Designing a minibinder for a Clostridium BIG2 domain

A site built mostly from β-strands poses a mixed chemical problem. Its exposed backbone groups and polar side chains need new hydrogen-bond partners when they give up water, while its nonpolar side chains need a matching shape. The target here, a BIG2 domain-containing protein from Clostridium, presents such a site to an 88-residue minibinder. All structures and binding outcomes below are computed, and none has been measured.

Target sequence: MDISFYSGDSRNLVISVTDENNNAINLNSATIKWVLIDNKDSAILSKEVGNGIKITNPTSGQFTISVLAQDTKNLEGNYKHMARVTTSSGESSIVLTGSINIMKSLI

Starting binder: MSLSKEPFYFIHDEQDGQVSFGAANQLRKIAEKAGGDYTPEELVDEFFEQLESNGVLLPEDKKLRKKLKKELRKEAKKAIKEEKKKRQ

The two are predicted to dock like this:
Amino acid sequence: MDISFYSGDSRNLVISVTDENNNAINLNSATIKWVLIDNKDSAILSKEVGNGIKITNPTSGQFTISVLAQDTKNLEGNYKHMARVTTSSGESSIVLTGSINIMKSLI
Amino acid sequence: MSLSKEPFYFIHDEQDGQVSFGAANQLRKIAEKAGGDYTPEELVDEFFEQLESNGVLLPEDKKLRKKLKKELRKEAKKAIKEEKKKRQ
Repeated sequence: MDISFYSGDSRNLVISVTDENNNAINLNSATIKWVLIDNKDSAILSKEVGNGIKITNPTSGQFTISVLAQDTKNLEGNYKHMARVTTSSGESSIVLTGSINIMKSLI
Repeated sequence: MSLSKEPFYFIHDEQDGQVSFGAANQLRKIAEKAGGDYTPEELVDEFFEQLESNGVLLPEDKKLRKKLKKELRKEAKKAIKEEKKKRQ
């Protein structure tokens, strides 16, 4: 099931990532970028560690994205989203690709 | 630690118990090792055991955890079916 919420909702999305062997990725000193992508493949919302992303449990591969009410107030429809982790050694990979459905709020 | 091209991830929304995940590669590997002989429930239980033993924090909330397992069983059925087809 895709993640869904109403436009203008405030949400915390808690994300856990592993490598291909089911080991938690150690996120200590990593950077993380997250984008919300429209149907034209444009990033319309961006978050990063220190600005909308907190690494909440680094040794467990867990981080949290804060979606603010103003981020989605004027949005509606289905969006893609992606996250990229870059380690302190510079190794970089997309760790998440998914979909978010934003329902139009009448209030 | 080396980053994977096809990592497992799961997402949960603390406010209303939604889950989303990418686990197809992980479930396929477990199904292959077992020769397609796990039930979907057994495959997901094995997957959860591996995650917990390897440091992943699974949701503590019983409702959210049950929902994640339910959705994972759907993916596990696909992985088992594909493994059995390969062995024909």

In the starting model, the binder's first strand pairs with a target strand, with backbone hydrogen bonds from binder F8, F10 and H12 to target T18, S16 and V14. The binder's helices meet the target loop around N22. Each step makes a mutation in the reference, the best design so far, and is judged against it. Mutations always name binder residues.

Step 1. What does V19I do in the binder's second strand?

Prediction: Modelled affinity increases, and V19I joins the reference. Valine only grazes target M1 and I3, whereas isoleucine, one carbon larger, rests against M1. Better nonpolar contact is a plausible cause, though the interface also shifts elsewhere: binder E14 gains contact with target N12, and binder F47 loses contact with target N22.

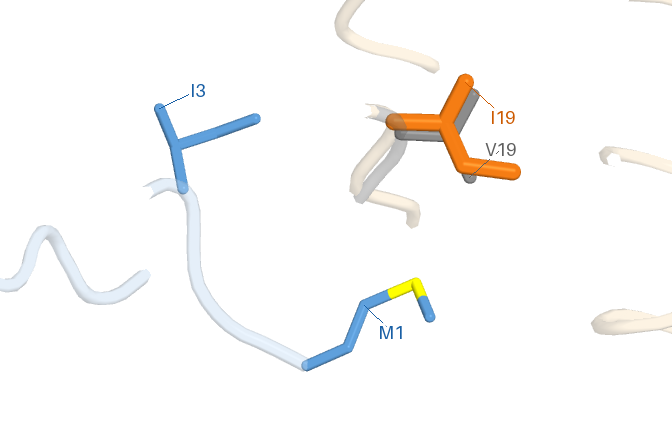
V19I beside target M1 and I3, with the old side chain in gray, the new one in orange and target residues in blue. These views use one predicted model apiece and draw its polar contacts as dashes; the text goes by what most predictions agree on, which may be fewer bonds.

Step 2. How does H12W, in the first strand, compare?

Prediction: Computed affinity decreases, so H12 stays. Tryptophan keeps the backbone hydrogen bond to target V14 and adds packing against that residue. However, binder E14 loses its contact with target N12, which suggests that the larger ring disturbs the neighboring loop.

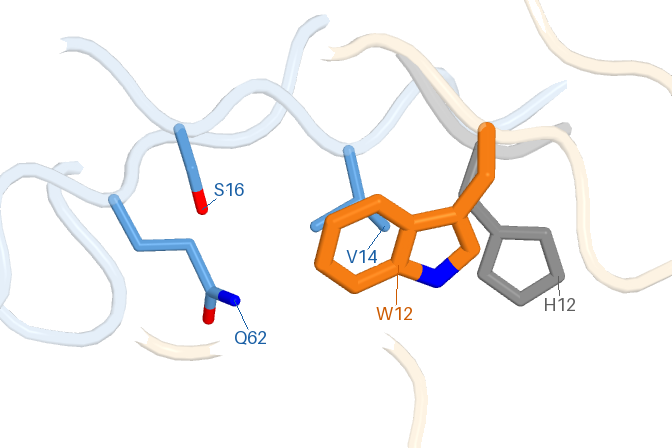
H12W with target V14, S16 and Q62.

Step 3. What follows from Q18F in the second strand?

Prediction: There is a large decrease in predicted affinity, and the reference is unchanged. Glutamine lies against target S4 and hydrogen-bonds to its backbone. Phenylalanine cannot make that bond and settles against target I3 and L13, while binder D13 loses contact with L13 and binder E14 parts from target N12. The new nonpolar contacts apparently do not repay these losses.

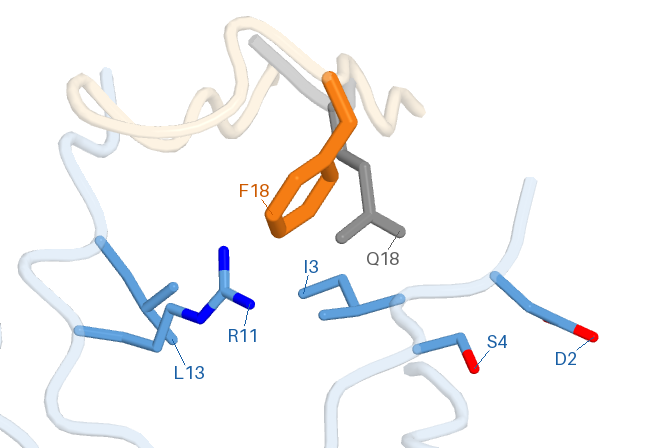
Q18F with target D2, I3, S4, R11 and L13.

Step 4. What is the effect of H12Y?

Prediction: Expected affinity decreases sharply, and histidine is retained. Like tryptophan, tyrosine preserves the backbone bond and adds packing on target V14, and again binder Q26 loses its hydrogen bond to target N22. Both results suggest that a larger aromatic ring suits this position poorly, but the contacts do not explain why tyrosine costs more.

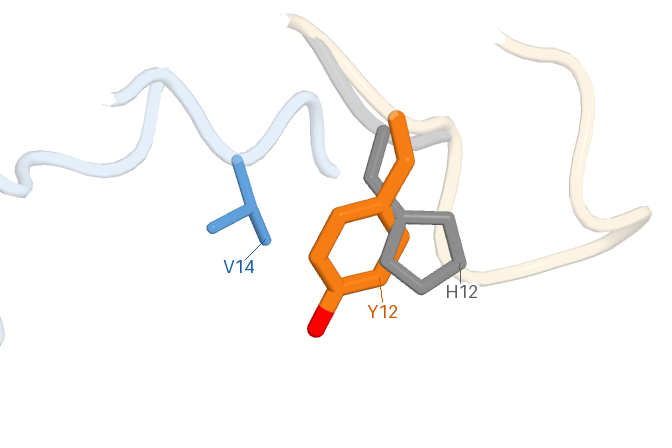
H12Y with target V14.

Step 5. How does the binder respond to E14L, in the loop between its strands?

Prediction: Modelled affinity decreases greatly, so E14 remains. Leucine makes the same backbone hydrogen bond to target N12 as glutamate and likewise touches target N12 and V14. These contacts do not account for the result. The missing negative charge may matter, perhaps because target R11 is nearby.

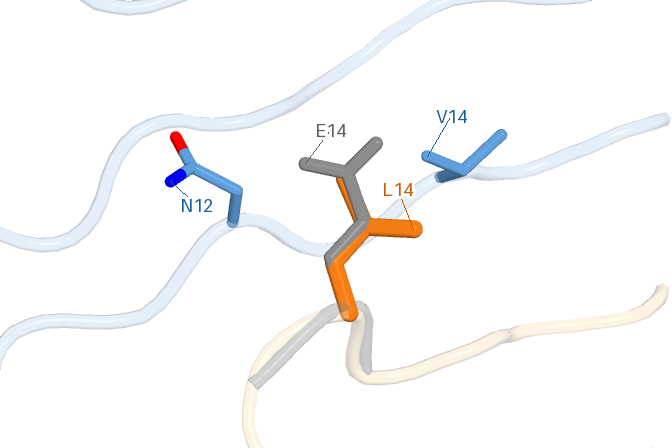
E14L with target N12 and V14.

Step 6. Does I11L, in the first strand, change anything?

Prediction: Computed affinity is about the same, and the reference keeps I11. Isoleucine sits against target I3, I15 and L96, while leucine keeps I3 and I15 and trades L96 for L13. This hydrophobic patch seems to accept either branching pattern.

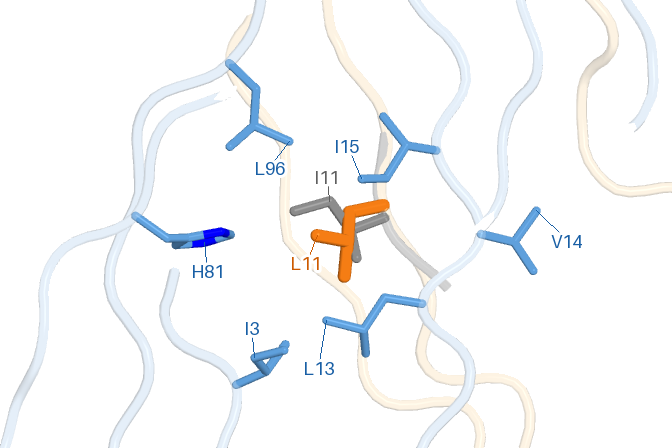
I11L with target I3, L13, V14, I15, H81 and L96.

Step 7. What happens with Y9I on the same strand?

Prediction: The mutation brings a large decrease in expected affinity and is set aside. Tyrosine lies against target L96 and T97 and hydrogen-bonds to the T97 backbone. Isoleucine touches target M1 and L96 but has neither the reach nor the hydroxyl for that bond. Backbone pairing between binder F8 and target T18 also disappears, so tyrosine may help hold the strand in place.

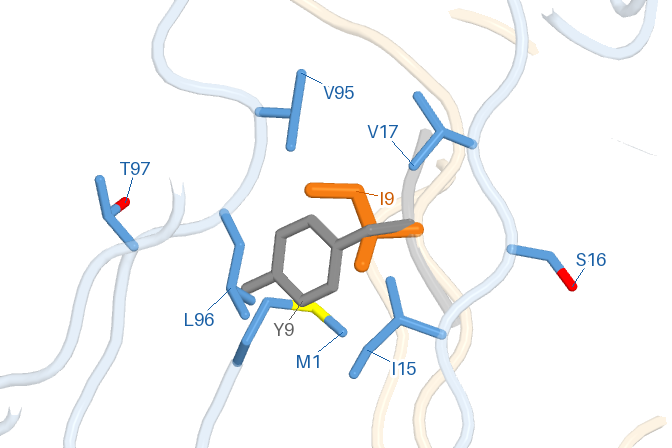
Y9I with target residues including M1, I15, L96 and T97.

Step 8. What does E14A do to the loop?

Prediction: Modelled affinity decreases steeply, leaving the reference as it is. Alanine has no lasting contact with the target, giving up the backbone bond to N12 and the packing on N12 and V14. Since leucine keeps those contacts and also fares badly, loss of the carboxylate is the more consistent explanation.

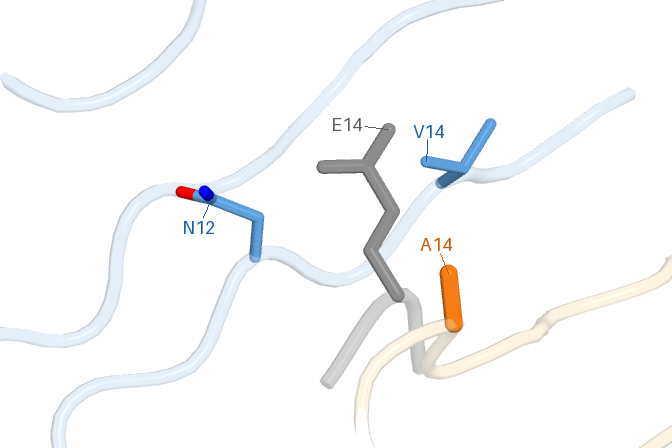
E14A with target N12 and V14.

Step 9. How does D16E, farther along that loop, fare?

Prediction: A large decrease in computed affinity keeps D16 in place. Both acids form a salt bridge with target R11, and glutamate also packs against it. Binder E14, however, loses its hold on target N12 and V14. The extra methylene may displace the loop while the salt bridge is maintained.

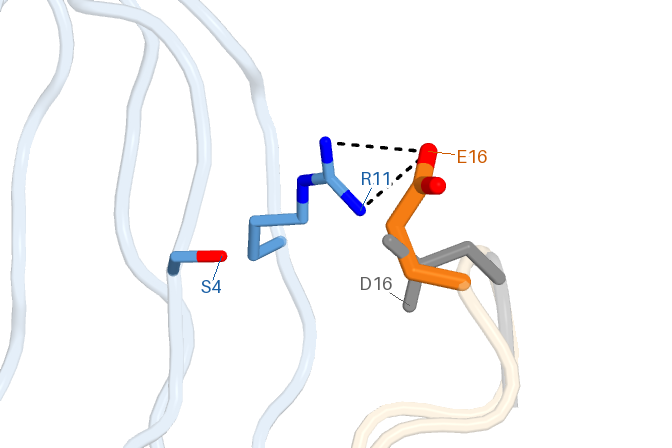
D16E with target S4 and R11.

Step 10. What comes of F8N at the start of the first strand?

Prediction: Expected affinity decreases, and F8 is kept. The backbone pairing with target T18 survives, but the ring's packing on T18 gives way to hydrogen bonds with target T18 and N22. Such bonds compete with water, so they may be worth less than the surface the ring covers.

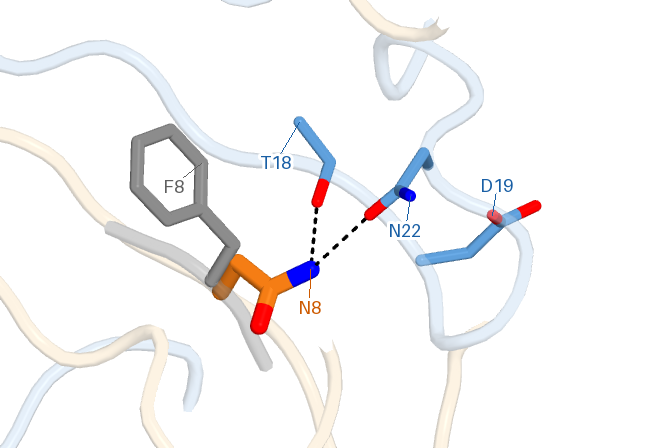
F8N with target T18, D19 and N22.

Step 11. What is the result of E14Y?

Prediction: Modelled affinity decreases by a wide margin, so glutamate stays. Tyrosine still touches target V14 but loses both the backbone bond and the packing with target N12. Small, aliphatic and aromatic replacements all fare poorly here, which points to the acidic group, although no salt bridge from E14 appears in the models.

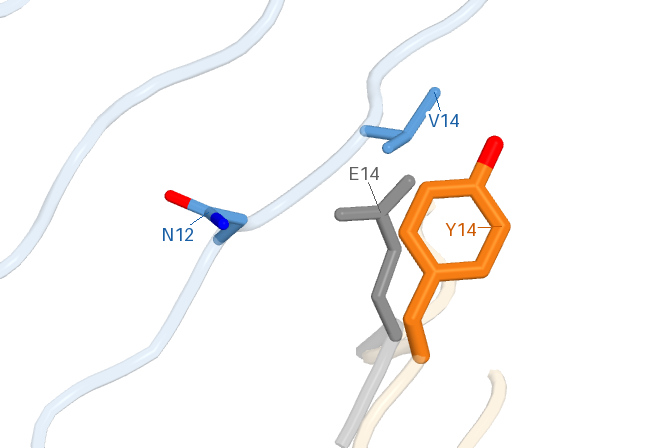
E14Y with target N12 and V14.

Step 12. How does D13P, at the end of the first strand, affect binding?

Prediction: Computed affinity decreases sharply, and the mutation is dropped. Aspartate forms a salt bridge with target R11 and rests on target L13, whereas proline holds no stable contact. Proline also lacks a backbone NH and restricts the chain's geometry, which may explain why neighboring E14 loses its backbone bond to target N12.

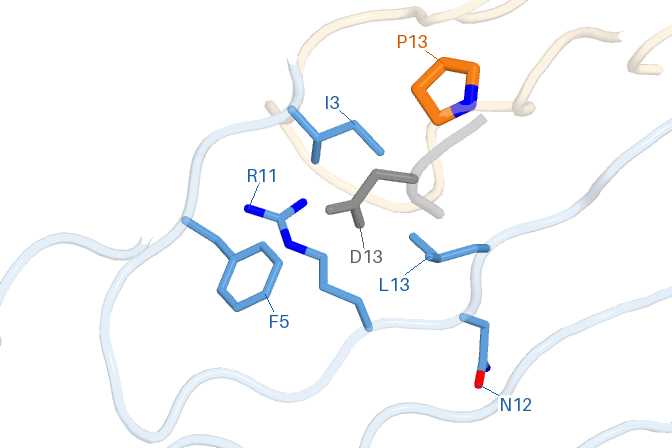
D13P with target I3, F5, R11, N12 and L13.

Step 13. What does L3Y do in the binder's N-terminal loop?

Prediction: There is an increase in modelled affinity, and the reference becomes L3Y/V19I. Although leucine lies against the target in the starting model, by this step it only brushes target S93. Tyrosine makes no persistent contact, so the contacts leave this gain unexplained.

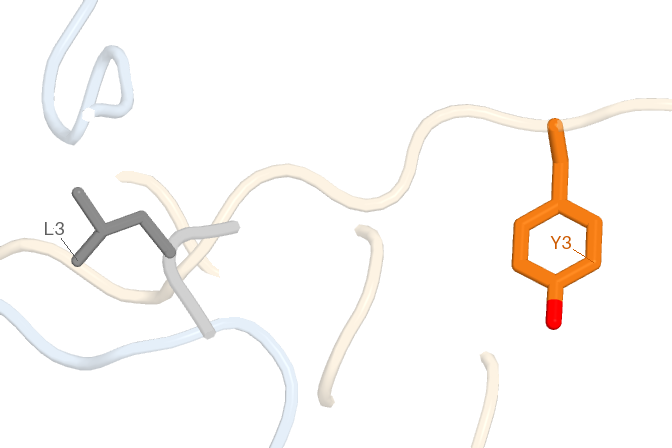
L3Y, with the old binder laid onto the new pose and no target residue close enough to draw.

Step 14. What is the effect of E6P, just before the first strand?

Prediction: Expected affinity is essentially unchanged, and the mutation is not adopted. Glutamate makes only glancing contact with target T97, and proline finds no regular partner, so little is exchanged at the interface.

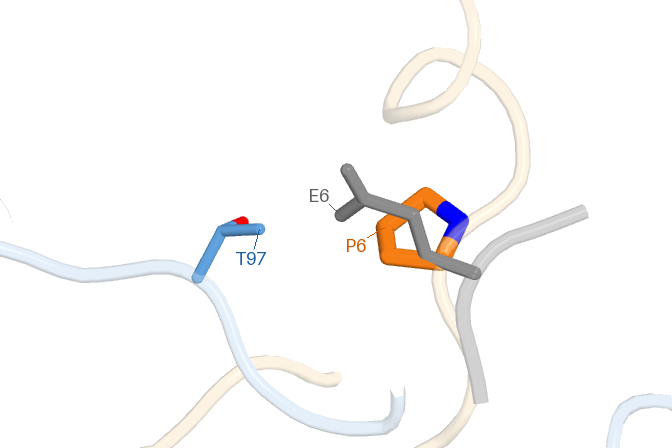
E6P with target T97.

Step 15. How does K33E, in the first helix, compare?

Prediction: Computed affinity stays about level, and K33 remains. Neither side chain engages the target consistently, which probably explains why reversing the charge matters little. Binder F21 loses contact with target M1 at no evident cost.

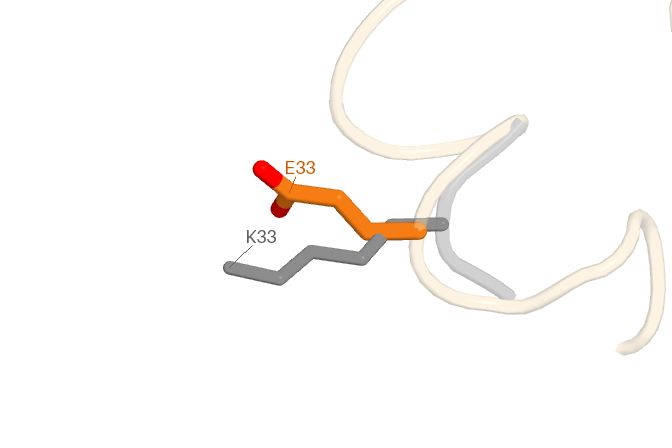
K33E, with no target residue close enough to draw.

Step 16. What follows from F10L in the middle of the first strand?

Prediction: Modelled affinity increases, making L3Y/F10L/V19I the reference. Both residues make the same backbone hydrogen bond with target S16, so the contacts offer no explanation. Leucine might fit the binder's own fold better, but that is conjecture.

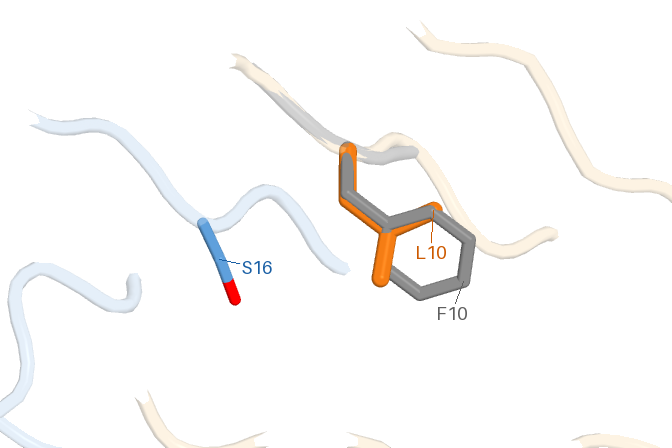
F10L with target S16.

Step 17. What does E6P do in this reference?

Prediction: Expected affinity increases, and E6P is carried forward. Where glutamate has no lasting contact, proline now lies against target I94, V95, L96 and T97. Binder P7 also gains contact with target E20, and binder Q26 and K29 hydrogen-bond to the E20 backbone, although binder E14 loses contacts with target N12. The rigid ring plausibly seats the loop on this largely nonpolar stretch. Only F10L distinguishes this design from that of step 14, so the benefit appears to depend on the surrounding sequence.

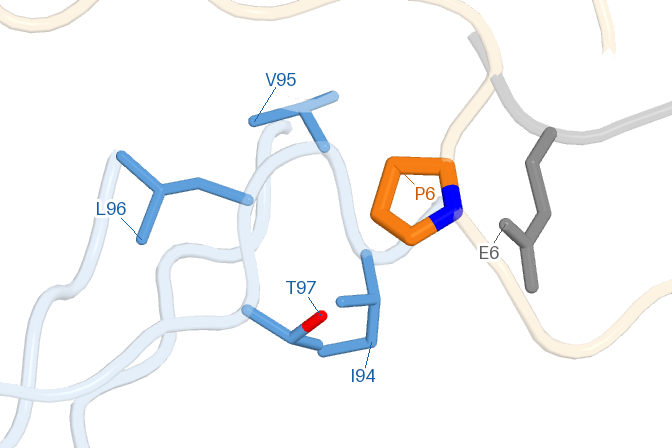
E6P with target I94, V95, L96 and T97.

The best design overall is L3Y/E6P/F10L/V19I. Its predicted affinity is far higher than that of the starting binder, and its interface is modelled with confidence.

Final binder: MSYSKPPFYLIHDEQDGQISFGAANQLRKIAEKAGGDYTPEELVDEFFEQLESNGVLLPEDKKLRKKLKKELRKEAKKAIKEEKKKRQ

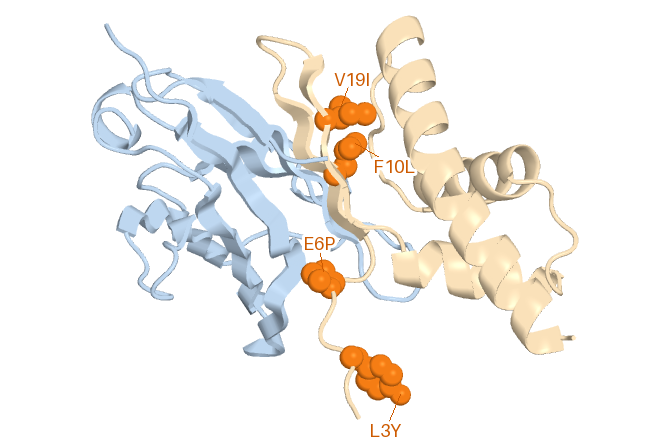
The final complex, with the target in pale blue, the binder in pale orange and side chains that differ from the start as orange spheres.

Against this target, the predictions favor a binder strand that pairs through positions 8, 10 and 12 with target T18, S16 and V14. Along it, they prefer phenylalanine to asparagine at 8, leucine to phenylalanine at 10, and histidine to larger rings at 12. They also favor tyrosine at 9, reaching the target T97 backbone, and accept isoleucine or leucine at 11, against target I3 and I15.

Around that strand, the models favor isoleucine at binder position 19 and, with L10 present, proline at 6 against target I94 to T97. Tyrosine at 3 helps for no visible reason. The helix contacts with target N22 are present in the final model, but no step tests them directly.

At the polar end of the interface, the predictions favor aspartates at binder 13 and 16 for the salt bridges to target R11, glutamate at 14, and glutamine at 18 for the target S4 backbone. They argue against proline at 13, a longer acid at 16, and trading these polar side chains for nonpolar ones, even where the trade adds packing.